Nanobody changes at the helical surface of a TPR-region protein

The target is a protein from Ecdysozoa containing a tetratricopeptide repeat (TPR) region. The site is a largely helical surface with hydrophobic side chains bordered by polar and charged ones.

Target sequence: MEERHGRRTKSVDALKKCEHNADVLLAVAKLFWTERKIRKAREWFQRTVKIDPDFGDAWAFFYKFELLHGSQEEQDLVKKKCLQAEPRHGELWQQVSKDVENWRKRTDEILIELAEKLEIPR

Starting nanobody, 116 residues: QVQLQESGGGLVQPGGSLRLSCAASGDISRFFLLGWYRQSPGKQRELVATITEGDETLHVYSVKGRFTISRENAKNAWYLQMNSLKPEDTGVYYCHAMDNRYRESWGQGTQVTVSS

Backbone model:
């Protein structure tokens, strides 16, 4: 049974803490990815989006990761969870979602466009 | 929340070595992350190296092969061995820890200067 959604609003201080912690976790996920430790990279991507599901950039890196390394089921799962989360922040996410030509883009459209543009971490 | 204290910074010539130490006020054995960050003047603080709870060590590309992170749980401490130092390694180095509740602790920073 699927939970109905809405997004809880957090205080400004709590949002700032979540964003910082998520940046740290995302950096770790990317390092495991560059080391080609696929299982570990996945675990850390999962932690990142769990702690801050509003972080669009993390969802996009995670989706690109699964497009390259994951099964179809893993790819679909990340996309589904991102759609459920409806992320709103992230420097890269906001550049795509707030582009004048991209008014009214759905979450999945933003995710796909950003994941295509991202570079694999070196 | 633990308190962290760095030591081992200083002035060194290019090609030289330094060893940074971070001492924690409490048990570090269950932390998700133990790490080192650095900040050069006018730049944002950046990750240098980290150890995960699974004892995986990770180093950013710019320091791979030159820097090695390690830890001693019995001493509640971790270290950054810095070899083949370059002027671009100059900056303030901070130790960092994230516990299993995602609470972060930071040291006060120690200056590393690499110049002739």
């Amino acid at each position: 049974m699927e939970e109905r959604h809405g997004r809880r609003t957090k205080s400004v201080d709590a949002l700032k803490k979540c964003e910082h912690n998520a940046d740290v976790l995302l950096a770790v996920a990317k390092l495991f990815w560059t080391e080609r430790k696929i299982r570990k990279a996945r675990e850390w991507f999962q932690r990142t989006v769990k702690i801050d599901p509003d972080f669009g950039d993390a969802w996009a890196f995670f989706y690109k990761f699964e497009l390259l390394h994951g099964s179809q089921e893993e790819q679909d799962l990340v996309k589904k969870k991102c759609l459920q989360a409806e992320p709103r922040h992230g420097e890269l996410w906001q550049q795509v979602s707030k582009d004048v030509e991209n008014w009214r883009k759905r979450t999945d459209e933003i995710l796909i466009e950003l994941a295509e543009k991202l570079e694999i971490p070196r | 929340q633990v308190q962290l204290q760095e030591s081992g910074g200083g002035l060194v010539q290019p090609g030289g070595s330094l060893r940074l130490s971070c001492a924690a006020s409490g048990d570090i054995s269950r932390f998700f992350l133990l790490g080192w960050y650095r900040q050069s003047p006018g730049k944002q603080r950046e990750l240098v190296a980290t150890i995960t709870e699974g004892d995986e060590t990770l180093h950013v590309y710019s320091v791979k092969g030159r820097f090695t992170i390690s830890r001693e749980n019995a001493k509640n401490a971790w270290y950054l061995q810095m070899n083949s130092l370059k002027p671009e390694d100059t900056g303030v180095y901070y130790c960092h820890a994230m516990d299993n509740r995602y609470r972060e602790s930071w040291g006060q920073g120690t200056q590393v200067t690499v110049s002739s």

Numbering is sequential along each chain, rather than by an antibody scheme. All structures and effects on binding described here come from computation, not experiment. Each candidate is made from, and compared with, the best design so far, called the template.

L33T/L58N greatly reduces predicted binding. In the template, binder L33 in CDR1 rests on target V28 and W44, and binder L58 in CDR2 on target L31 and F32. The candidate has no reliable pose. Polar side chains plausibly suit these hydrophobic surfaces poorly, although the two effects cannot be separated.

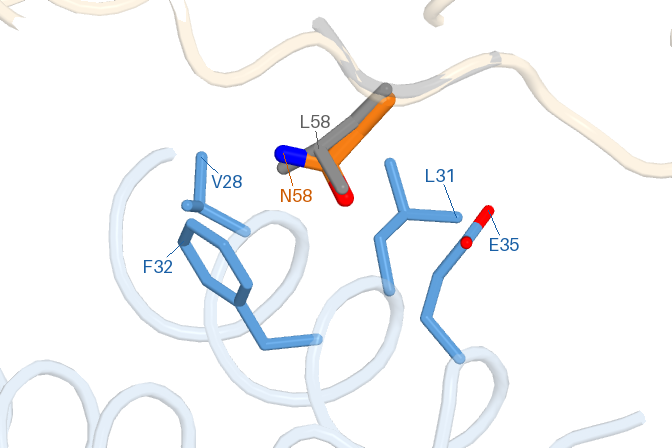
L58N, laid onto the earlier pose, near target V28, L31, F32 and E35, with the old side chain gray, the new one orange and target residues blue. Each close-up shows one of several predicted models, with close polar atoms joined by dashes; the description keeps to bonds found in a majority of the models.

Y102S, in CDR3, is predicted to be deleterious. The tyrosine lies against target L25 and I51 and hydrogen-bonds through its backbone to target N21, whereas serine only grazes I51. Binder L47 gains contact with target L31, but this apparently cannot replace the ring's coverage.

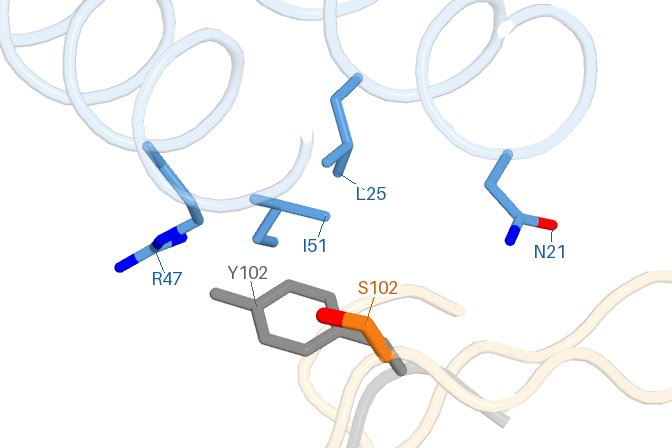
Y102S with target N21, L25, R47 and I51.

With L58A, predicted binding is improved. Alanine keeps the leucine's contacts with target L31 and F32 and adds target E35. Binder framework residue L47 now meets target A27, V28 and L31, although the salt bridge from binder K64 to target E35 is lost. The smaller side chain probably lets the surfaces settle closer together. This candidate becomes the template.

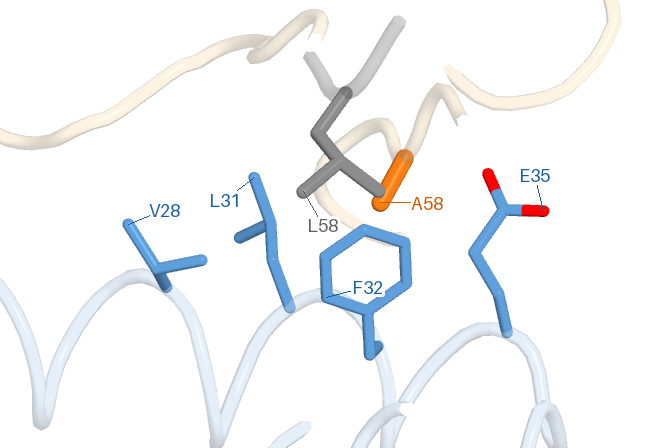
L58A with target V28, L31, F32 and E35.

A58I gives much lower predicted affinity. Isoleucine still touches target L31 and F32, but not E35. Backbone hydrogen bonds from binder T57 to target K37 and from binder H59 to target E35 disappear, as does the contact of binder L47 with target V28. The branched side chain may hold CDR2 away from the target.

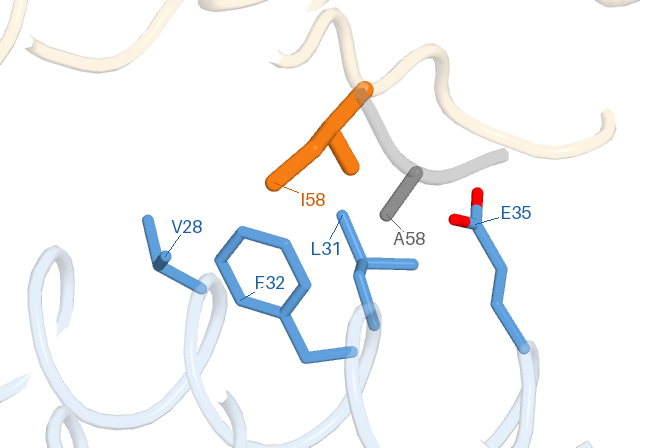
A58I with target V28, L31, F32 and E35.

E53D is predicted to be neutral. Although binder E53 forms a salt bridge with target R47 in the starting design, neither it nor the shorter aspartate makes a persistent contact here. The template is retained.

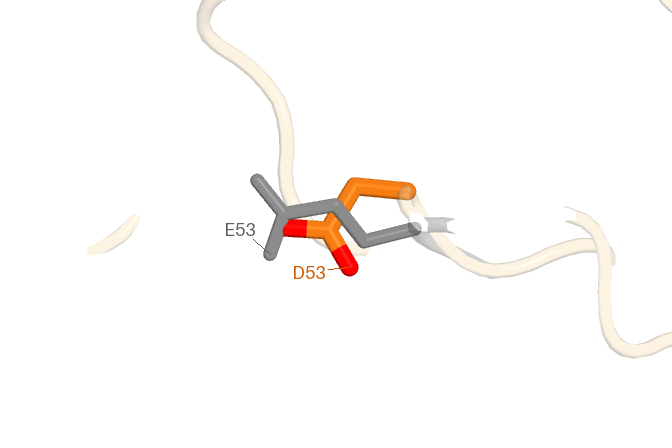
E53D, with no target residue near enough to be drawn.

For E56D/M98V, predicted binding is reduced. Aspartate keeps the glutamate's contacts with target F32 and K40 and adds a salt bridge to K40. In CDR3, valine only brushes target V24, against which methionine packs. Poorer reach at position 98 may outweigh the new charge pair, but neither change is tested alone.

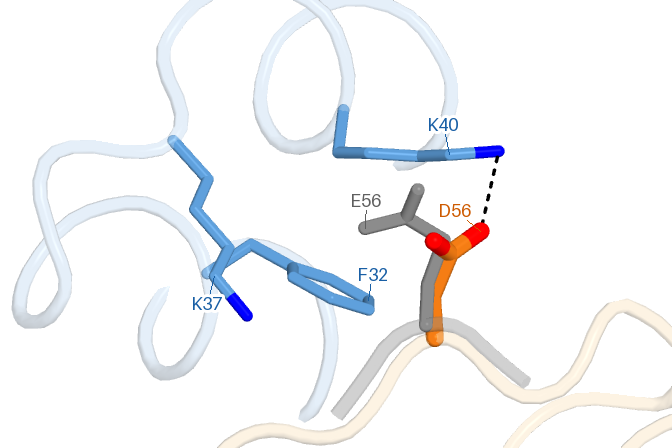
E56D with target F32, K37 and K40.

A58P lowers predicted affinity. Proline retains target L31 and F32 but loses E35. Binder L47 leaves target A27 and V28, and binder T57 loses its backbone hydrogen bond to target K37. Gains elsewhere, including a salt bridge from binder E56 to target K40, do not compensate. The rigid ring may disturb the close fit that alanine allows.

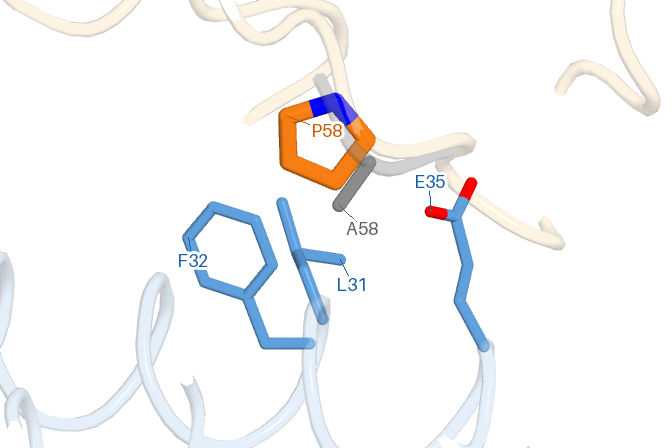
A58P with target L31, F32 and E35.

L33E/T52I is predicted to be strongly deleterious. In the template, binder L33 contacts target V28 and W44, and binder T52 contacts target F32 and W44; the candidate cannot be placed with confidence. Burying a carboxylate on this hydrophobic patch is a likely cost, though the larger isoleucine could also contribute.

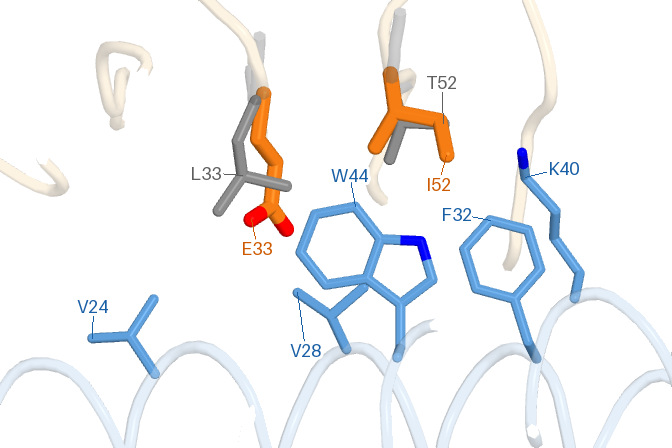
L33E/T52I, laid onto the earlier pose, with target V24, V28, F32, K40 and W44.

After Y102I, predicted affinity is much lower. Isoleucine keeps target N21 and I51, and gains a backbone hydrogen bond to N21, but loses target L25. Binder T52 also parts from target W44, and binder E104 from target H20. Hydrophobicity alone seems insufficient at position 102, although the contacts do not explain why the penalty exceeds that of serine.

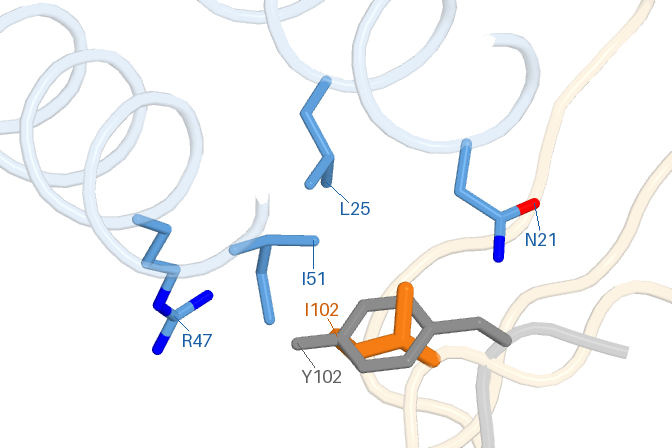
Y102I with target N21, L25, R47 and I51.

T52L/Y102W reduces predicted binding. Leucine keeps the threonine's contacts with target F32 and W44 and extends to target K40. Tryptophan, like tyrosine, covers target L25 and I51, and its backbone hydrogen-bonds to target N21. The contacts offer no clear explanation; either larger side chain may fit less comfortably.

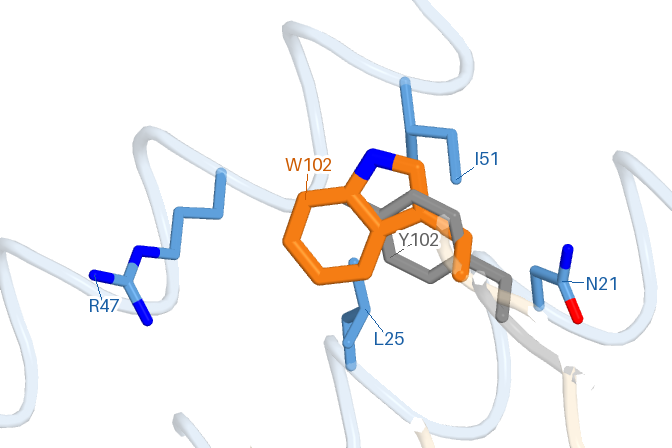
Y102W with target N21, L25, R47 and I51.

With M98I, predicted binding is greatly reduced. Methionine's packing on target V24 gives way to glancing contacts with V24 and L25. Binder Y61 also loses target R122, and binder E104 shifts from target H20 to N21. As with valine, a side chain that branches near the backbone seems unable to reach where flexible methionine does.

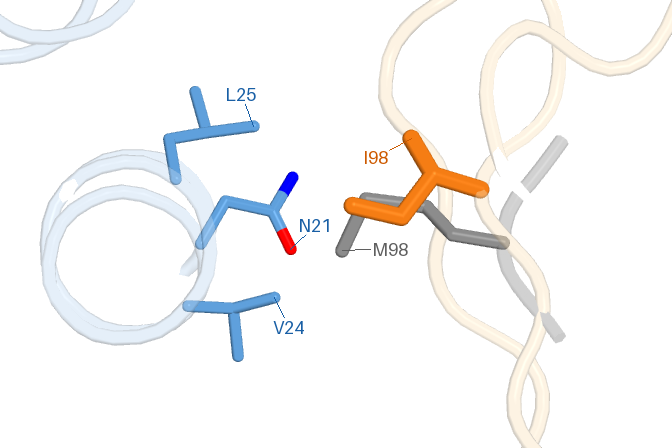
M98I with target N21, V24 and L25.

T52V/E104Q is predicted to be beneficial. Valine contacts target F32 and W44 as threonine does, but replaces a hydroxyl with a methyl group, which should suit these aromatic rings. Glutamine hydrogen-bonds to target N21 in place of the glutamate's bond to target H20, and binder Y102 gains a backbone hydrogen bond to N21. Either change could account for the gain, and both are carried into the new template.

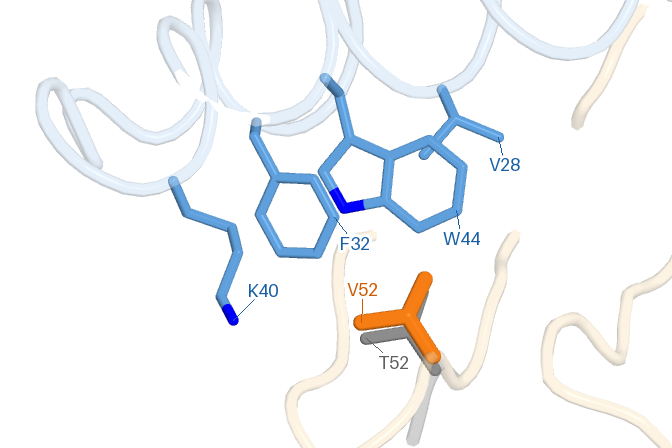
T52V with target V28, F32, K40 and W44.

L33I/N100Y leaves predicted binding essentially unchanged. Isoleucine occupies the leucine's place against target V28 and W44, preserving the hydrophobic contact. Neither asparagine nor tyrosine at binder position 100 engages the target steadily. The changes are not kept.

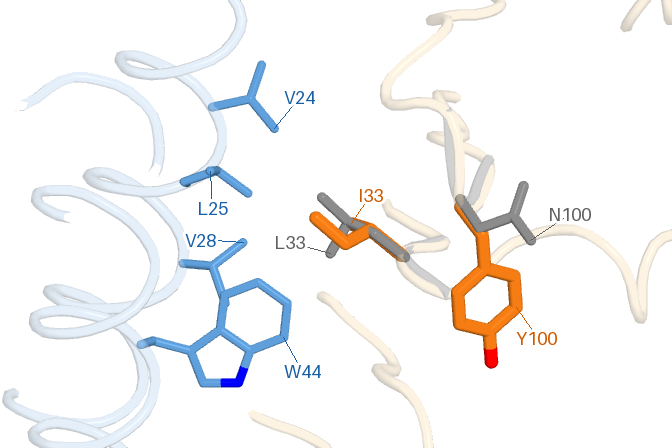
L33I/N100Y, with the old binder laid onto the new pose, near target V24, L25, V28 and W44.

Predicted affinity is about the same with S29R/L33I. Isoleucine again contacts target V28 and W44, while binder position 29 makes no lasting contact as serine or arginine, so the added charge appears to have no partner. The template stands.

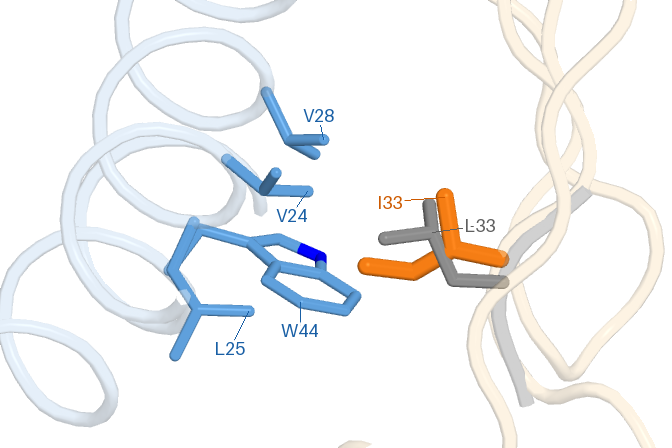
L33I with target V24, L25, V28 and W44.

L33I/E53D is predicted to be neutral. Isoleucine preserves the leucine's packing. Aspartate forms salt bridges with target K40 and R47, which glutamate only skims, but also lies close to the negatively charged target E43. Attraction and repulsion may cancel, and the template is retained.

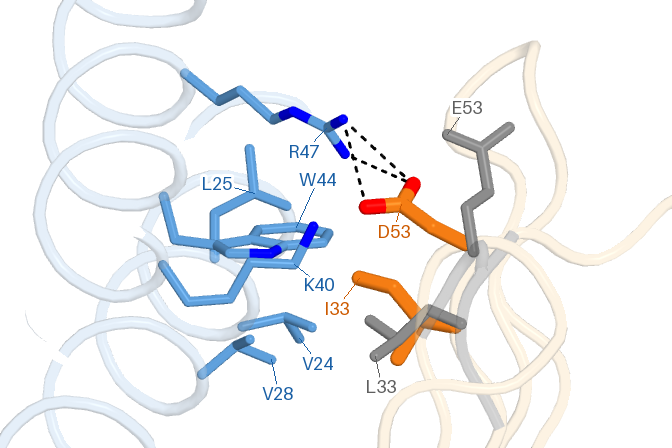
L33I/E53D with target V24, L25, V28, K40, W44 and R47.

T50F/Y102Q gives lower predicted affinity. Phenylalanine extends the threonine's contact with target F32 to target V28 and L31. Glutamine keeps target I51 and the backbone hydrogen bond to target N21, but loses target L25. That loss resembles those with serine and isoleucine, though crowding at position 50 cannot be excluded.

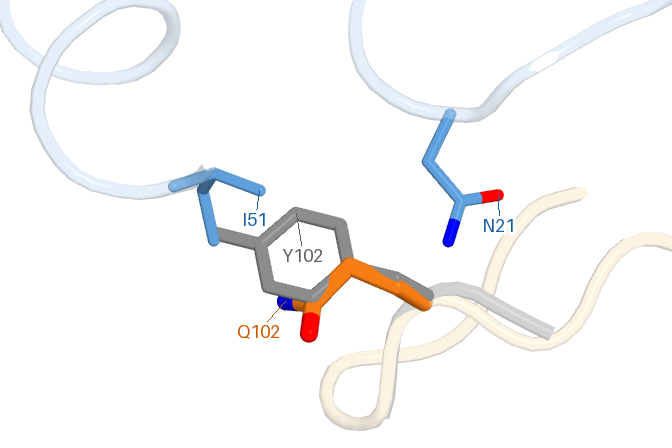
Y102Q, with the old binder laid onto the new pose, near target N21 and I51.

For T57W/H59A, predicted binding is greatly reduced. Tryptophan preserves the threonine's backbone hydrogen bond to target K37. Alanine loses the histidine's backbone bond to target E35 and only grazes target L31 and E35. Because that bond uses the main chain, its loss suggests that CDR2 shifts, which either change could cause.

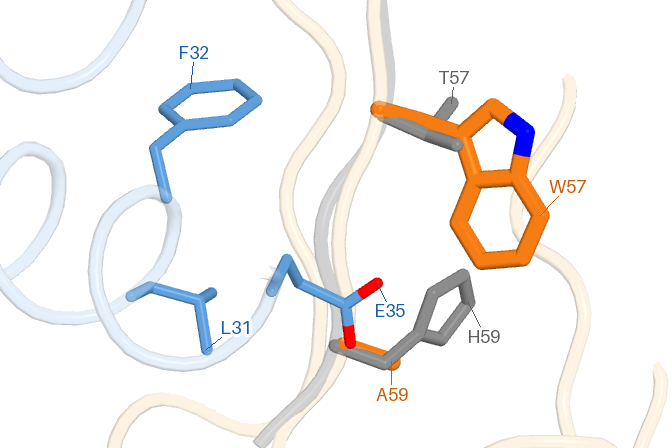
T57W/H59A with target L31, F32 and E35.

The best design overall is T52V/L58A/E104Q, which has a confidently modelled interface and higher predicted affinity than the starting nanobody.

Final sequence: QVQLQESGGGLVQPGGSLRLSCAASGDISRFFLLGWYRQSPGKQRELVATIVEGDETAHVYSVKGRFTISRENAKNAWYLQMNSLKPEDTGVYYCHAMDNRYRQSWGQGTQVTVSS

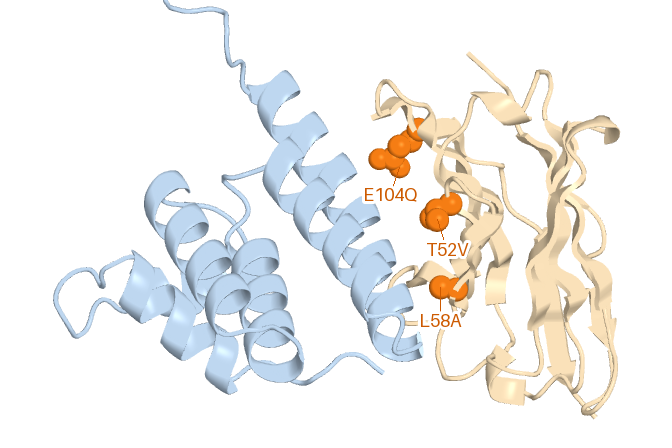
The final complex, with the target pale blue, the binder pale orange and side chains that differ from the start as orange spheres.

The predictions favor closely fitted hydrophobic coverage of target V28, L31, F32 and W44. Binder F32, L33, L47, T50, V52 and A58 provide it. Position 33 accepts leucine or isoleucine, and valine suits position 52, although its benefit is seen only alongside E104Q. Position 58 favors small alanine, probably because it lets binder L47 approach and leaves room for backbone hydrogen bonds from binder T57 and H59 to target K37 and E35. In CDR3, the predictions favor flexible methionine at 98 against target V24, tyrosine at 102 across target L25 and I51, and, less certainly, glutamine at 104 bonding to target N21.

They disfavor larger or rigid residues at binder position 58, isoleucine at 98, and replacements at 102 that uncover target L25. Polar residues at 33, larger residues at 50 or 52, and T57W/H59A also fare poorly, though only in paired changes. Changes at binder positions 29, 53 and 100 bring no predicted gain, and added salt bridges to target K40 appear to be no substitute for a good fit on the hydrophobic face.